# Side-chain changes in a minibinder against a Bifidobacterium DUF6036 protein

The starting design is a helical, 71-residue minibinder that lays helix 1, the following loop and helix 4 against a DUF6036 domain-containing protein from Bifidobacterium. Its lysines and arginines face acidic target residues. Nothing here is measured: all structures and outcomes are predictions.

Target: MNREQFYHLLRASAEIVENQRAIRGIDVNAKPARILIIGSQSILGSWDDEYLPAYTTRSVEVDVAFMPTAEDEYAFDMPGQDLADLIEGYLGEETRFRDSFKVYAQGVETGTAILPMRWEDRLVRLGVPGQQTRTEIYCLDPYDLCAAKLTRLEEKDRLYVGSLVEAGDIDVDKLRERVAMIRDSRFTIPLRAQAQDFLNAFAIGKTHC

Starting binder: MKTEKELKREIKAMLRQARMGYRDKKLAEIEVLKLLREVISKEDYDEIKKELDEGKLDFREFARKVKRKIR

Modelled complex:
């Protein structure tokens, strides 16, 4: 996915949630809508794609969550789920948007990913060129994003995190500290051991490859 | 007792977690079927379960069919 496809998807997502909030009677002066990008494309909030390893930007799927305000909790039954579903309905994998622009949104929830404690305090605000809406778009801190990928450690995750470490964008010792901040019970003792083995291989500098 | 809406929410959450790799896909299929039984028709449930048991649906196809039935 290139940056123009990414921005187009985000502008569309922002318009969808802002319009739905207006339909539900949320005051134009209320706190703006908040969208969170969780998946691999979240790295674009922190770094230019020009300087990123190719594995970090290959996906055509953007995992989009909605972060409700107090007004949203009042106006919607389940705002996090309802607005993520709405974005996916317009921009998802089986939509005309996907057919036209070759990228798509998956609606997710903030609790979908396994994340380090206090991830919300480290969010990165993303500015989207040409955005006409007040909707705020956030990305995960790169270390929180990489820590999440280490909780599943499929081949794509290994390539993703490994590419960033090899490029010097991610410090292995700092990432180890961030992984230690994960308290989610889905990150079991065997999965923690797997993540530490992966990180240890990079810390040794692969001298025994 | 959970409402139909609450059950559908749980199903969607499990499917999202499994799709993104944050829940085991086979365990998610089992748990989703238990909840799905309570929220869709017997005919739809039996069709989905049969297709899954016969190996005709991978996780992505299973999730798509389930989401269409519970909208």
């Amino acid at each position: 996915m290139n940056r123009e496809q990414f921005y187009h998807l985000l502008r569309a997502s922002a318009e969808i949630v802002e319009n739905q909030r207006a339909i539900r009677g949320i005051d134009v002066n209320a706190k703006p809508a908040r969208i969170l990008i969780i998946g691999s494309q979240s790295i674009l909030g922190s770094w230019d794609d020009e300087y990123l390893p190719a594995y970090t930007t290959r996906s055509v799927e953007v995992d989009v969550a909605f972060m409700p305000t107090a007004e949203d909790e009042y106006a919607f039954d389940m705002p996090g789920q309802d607005l993520a579903d709405l974005i996916e309905g317009y921009l998802g994998e089986e939509t005309r948007f996907r057919d036209s622009f070759k990228v798509y949104a998956q609606g997710v929830e903030t609790g979908t990913a396994i994340l380090p404690m206090r991830w919300e305090d480290r969010l990165v605000r993303l500015g989207v060129p040409g955005q006409q809406t007040r909707t705020e778009i956030y990305c995960l801190d790169p270390y929180d994003l990489c820590a999440a990928k280490l909780t599943r450690l499929e081949e794509k995750d290994r390539l993703y995190v490994g590419s960033l470490v090899e490029a010097g964008d991610i410090d292995v010792d700092k990432l180890r500290e961030r992984v230690a901040m994960i308290r989610d019970s889905r990150f079991t003792i065997p999965l923690r051991a797997q993540a530490q083995d992966f990180l240890n291989a990079f810390a040794i500098g692969k001298t025994h490859c | 007792m959970k409402t139909e809406k609450e059950l559908k929410r749980e199903i969607k959450a499990m499917l999202r977690q499994a799709r993104m790799g944050y829940r085991d896909k086979k365990l998610a299929e089992i748990e989703v079927l238990k909840l799905l039984r309570e929220v869709i028709s017997k005919e739809d449930y039996d069709e989905i379960k049969k297709e899954l048991d016969e190996g005709k649906l991978d996780f992505r196809e299973f999730a798509r069919k389930v989401k269409r039935k519970i909208r």

Each step changes the reference, meaning the best design so far.

## R9K and R19Y

In binder helix 1, Arg9 rests against target Met78 and Gln81, while Arg19 forms salt bridges with Glu61 and Glu93 and hydrogen-bonds to Gln106. Predicted affinity falls sharply, and no reliable complex emerges. Lost charge pairing at position 19 may contribute, but the changes are not separated.

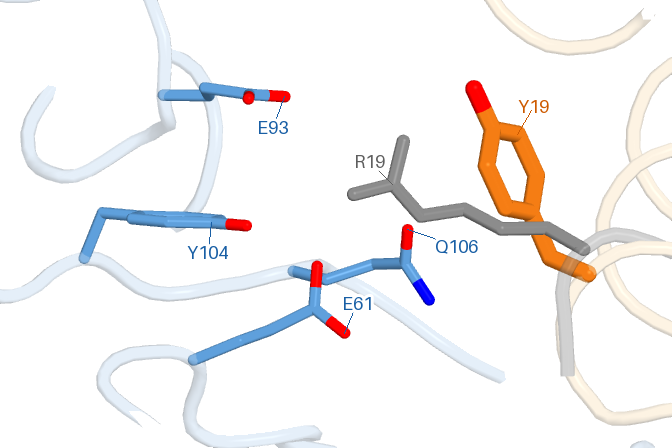
R19Y overlaid on the earlier pose near Glu61, Glu93 and Gln106, with the old side chain gray, the new orange and target residues blue. Only one of the repeated predictions is pictured each time, with dashes for its possible hydrogen bonds; the text goes by what most predictions agree on, which may be fewer bonds.

## R16L

Binder Arg16, in helix 1, pairs with target Asp85 and Glu109 and hydrogen-bonds to the Gly107 backbone. The calculation strongly disfavors leucine and finds no dependable placement. A hydrocarbon side chain probably suits this polar patch poorly.

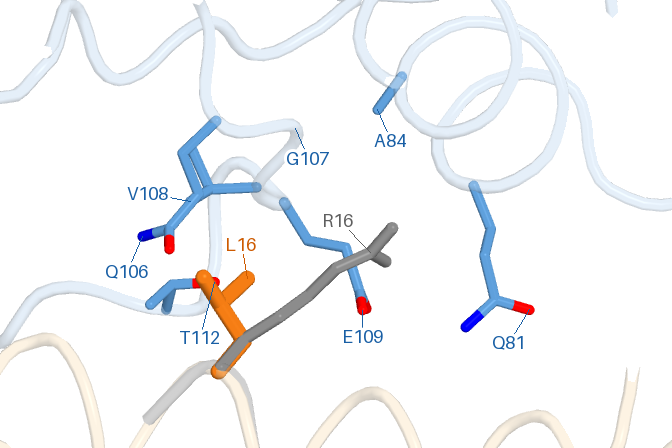
R16L overlaid on the earlier pose near Gly107, Val108 and Glu109.

## A13E

Binder Ala13, also in helix 1, only grazes target Gln81 and Glu109. The change is predicted to be neutral and is not kept. Glu13 hydrogen-bonds to Thr112, but repulsion from nearby Glu109 may cancel the gain.

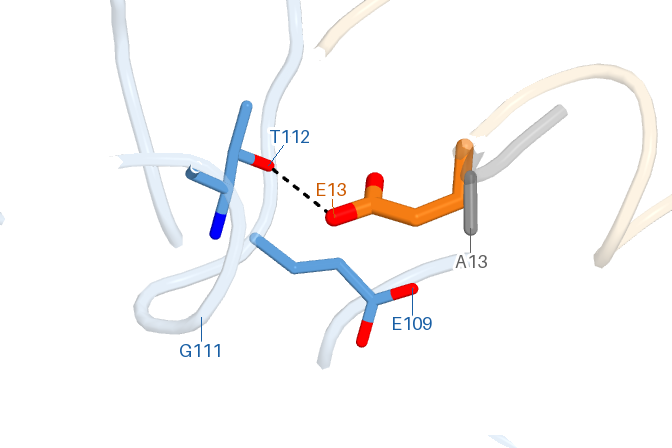
A13E with Glu109, Gly111 and Thr112.

## R9Y and R68H

Binder Arg9 lies against target Met78 and Gln81; Arg68, in helix 4, pairs with Glu94. Together the changes are expected to enhance affinity, and both enter the reference. Tyr9 preserves the packing and a backbone hydrogen bond with Gln81, while His68 makes no lasting contact. The ring may pack better, though neither change can be credited alone.

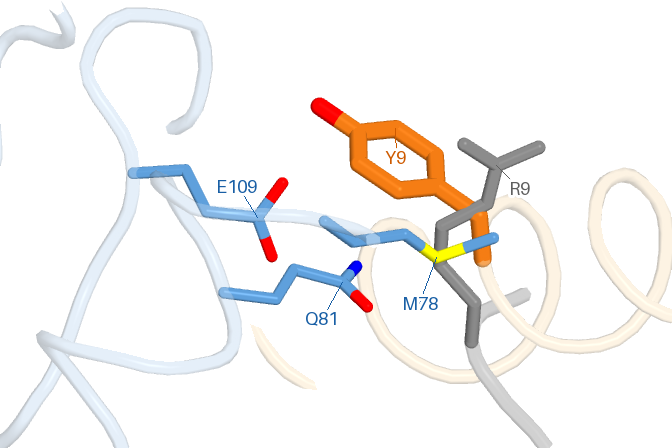
R9Y with Met78, Gln81 and Glu109.

## K5H

Early in helix 1, binder Lys5 touches target Met78 and forms a salt bridge and hydrogen bond with Asp77. Histidine is predicted to be deleterious. His5 still hydrogen-bonds to Asp77 and touches Met78, but the salt bridge is gone, perhaps with nothing to compensate.

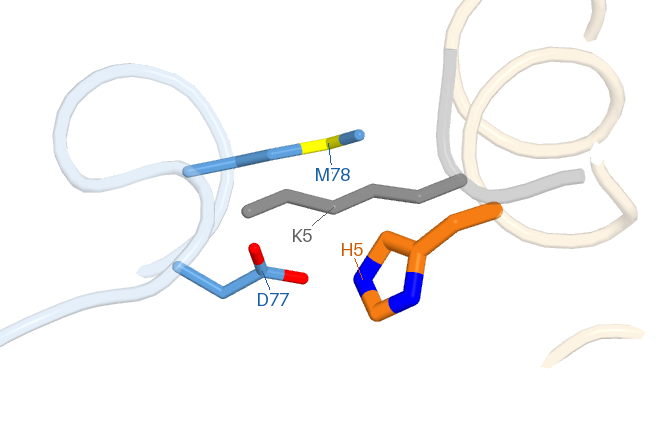
K5H with Asp77 and Met78.

## E6R and A13V

Both binder residues skirt the interface, Glu6 near target Met78 and Ala13 near Gln81 and Glu109. By the model, this variant is far less likely to bind. It has no credible pose, and such slight original contacts do not explain why.

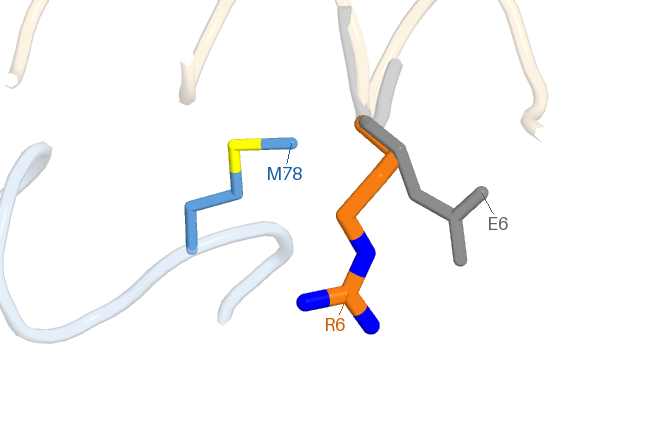
E6R overlaid on the earlier pose beside Met78.

## M20K

Late in helix 1, binder Met20 lies against target Asp63, Val108 and Thr112, with a backbone hydrogen bond to Arg152. Predicted affinity rises greatly, and Lys20 joins the reference.

Lysine retains the contacts with Val108, Thr112 and Arg152, adds salt bridges to Glu61 and Asp63, and hydrogen-bonds to Gln106. Its carbon chain apparently stands in for methionine while its amine satisfies the acids. Elsewhere on the binder, Tyr9 gains a hydrogen bond to Glu109 and Arg19 loses its own to Gln106.

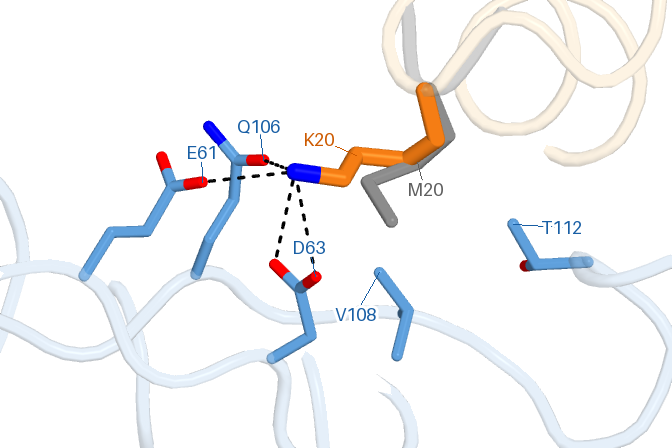
M20K with Glu61, Asp63, Gln106, Val108 and Thr112.

## K20L

This step replaces the binder lysine that pairs with target Glu61 and Asp63. Leucine is expected to reduce affinity greatly. Leu20 keeps the Arg152 backbone bond and rests against Asp63, probably leaving that charge unsatisfied. Binder Lys5 and Tyr9 also shift their contacts toward Asp82.

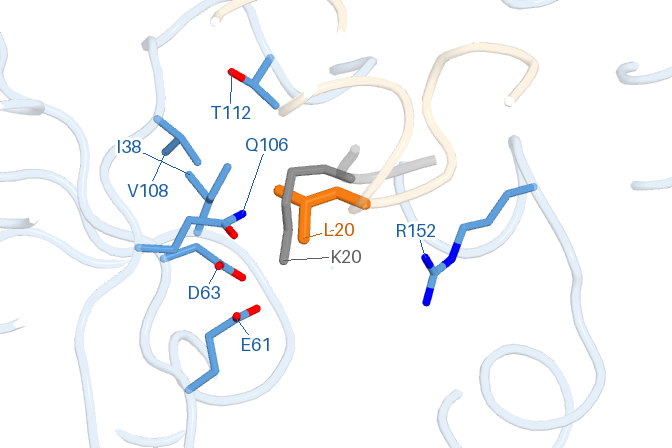
K20L with Glu61, Asp63, Val108 and Arg152.

## K5L and Y22D

Binder Lys5 pairs with target Asp77. Tyr22, in the binder's loop, nestles against Thr112, Ala113, Ile114, Ala148 and Arg152. The combination is predicted to be highly deleterious, with no trustworthy complex. Aspartate plausibly cannot fill the ring's partly nonpolar site, although Leu5 may share responsibility.

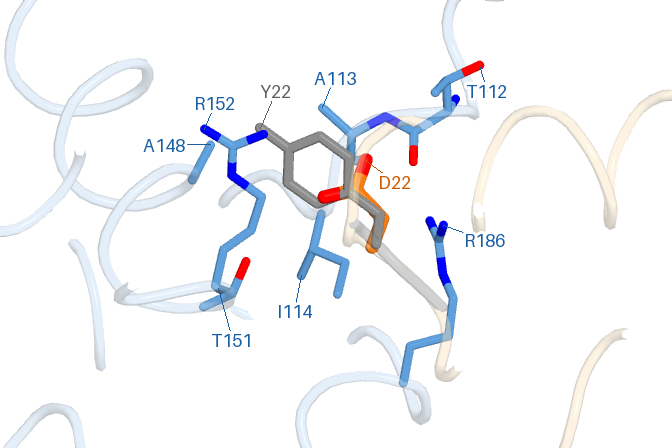
Y22D overlaid on the earlier pose near Ala113, Ile114, Ala148 and Arg152.

## K5A and R16N

Binder Lys5 pairs with target Asp77, and Arg16 with Asp85 and Glu109 while lying along Gly107 and Val108. The calculation favors the variant, which becomes the reference.

Ala5 hardly reaches the target, and Asn16 hydrogen-bonds to Glu109. Binder Tyr9 trades its hydrogen bond with Glu109 for packing, and Lys20 settles against Asp63. The lost salt bridges are thus dispensable in this combination, and asparagine may preserve a polar contact that leucine could not. Individual contributions remain unresolved.

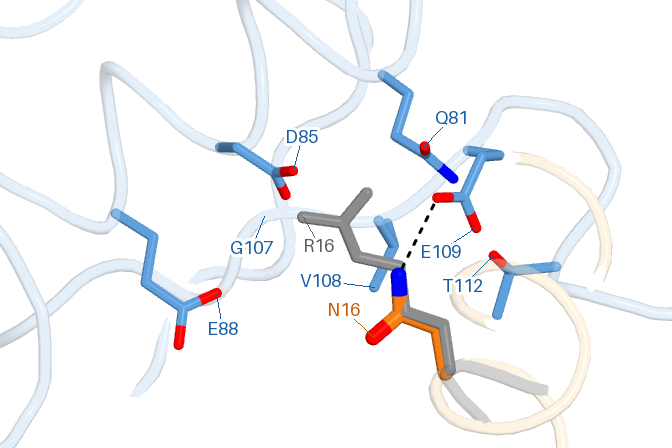
R16N with Asp85, Gly107, Val108 and Glu109.

## Y9E

Binder Tyr9 now leans on target Met78, Gln81 and Glu109. With glutamate, predicted affinity falls steeply and the placement becomes uncertain. The likely reasons are lost ring packing and a negative charge near Asp82 and Glu109.

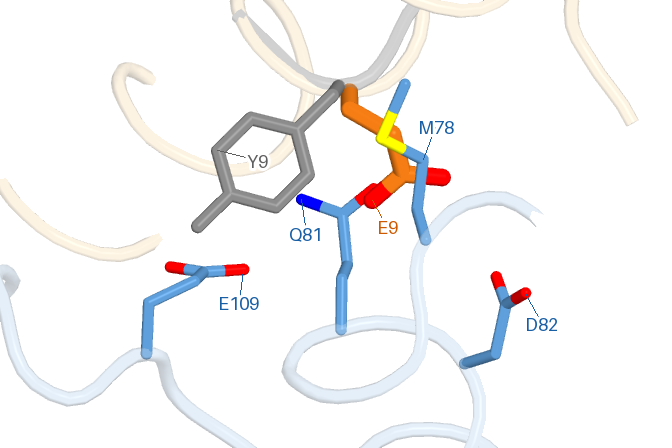
Y9E overlaid on the earlier pose near Met78, Gln81, Asp82 and Glu109.

## Y9H and Y22E

This step replaces binder Tyr9, against target Met78, and Tyr22, against Ile114 and its neighbors. The model makes binding much less likely and offers no convincing pose. Either site may miss its tyrosine's broad packing surface.

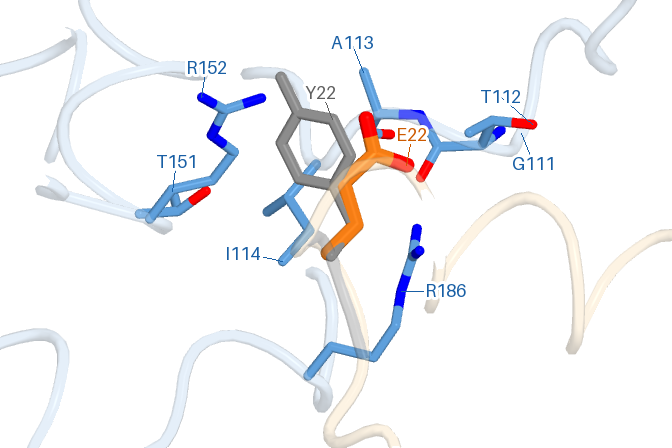
Y22E overlaid on the earlier pose near Thr112, Ala113, Ile114 and Arg152.

## K20R and Y22G

Binder Lys20 engages target Glu61 and Asp63, while Tyr22 covers the Ala113 and Ile114 patch. The pair is strongly disfavored by the calculation, with no reliable arrangement. Glycine removes the ring and may loosen the loop, so arginine cannot be judged separately.

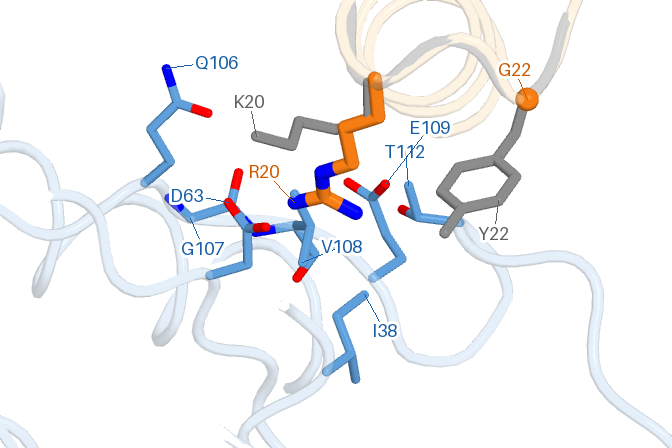
K20R with Y22G, overlaid on the earlier pose near Asp63, Gln106, Val108 and Thr112.

## R23W

Binder Arg23, in the loop, sits close to the like-charged target Arg186. Tryptophan is expected to reduce affinity severely. No dependable complex results despite removing that repulsion, and the contacts do not explain this.

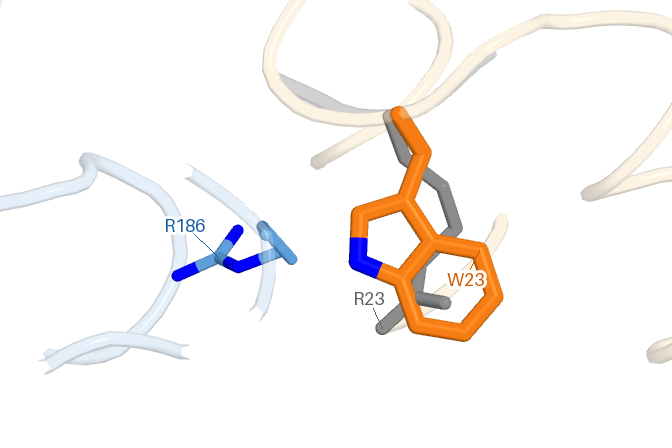
R23W overlaid on the earlier pose beside Arg186.

## K12Y

In helix 1, binder Lys12 touches target Gln81 and pairs with Asp85. Predicted affinity drops markedly, leaving no well-defined pose. The lost salt bridge, the ring's bulk or both may be responsible.

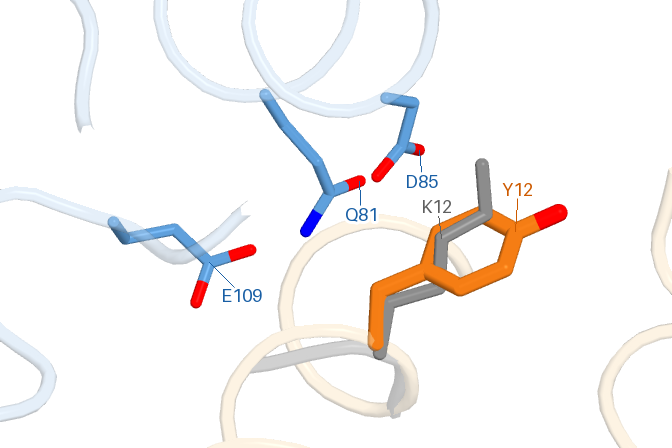
K12Y overlaid on the earlier pose near Gln81, Asp85 and Glu109.

## The final design and what the target asks for

The best design carries K5A, R9Y, R16N, M20K and R68H. The calculation favors it strongly over the start and models its interface with confidence.

Final binder: MKTEAELKYEIKAMLNQARKGYRDKKLAEIEVLKLLREVISKEDYDEIKKELDEGKLDFREFARKVKHKIR

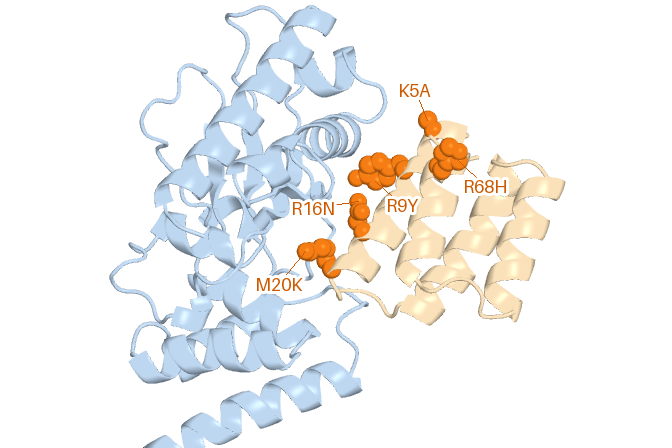
The final complex, target pale blue and binder pale orange, with changed side chains as orange spheres.

The predictions favor an interface carried by binder helix 1 and its following loop. The clearest preference is lysine at position 20, reaching target Glu61 and Asp63. They also favor Lys12 opposite Asp85, tyrosine at 9 against Met78 and Gln81, and a polar residue such as asparagine at 16 beside Glu109. Tyr22 appears worth keeping against Ile114, although it was only replaced alongside other changes. The salt bridges at positions 5 and 68 can be given up in the combinations tried.

The predictions argue against leucine at 16 or 20, glutamate at 9, histidine at 5, tyrosine at 12 and tryptophan at 23.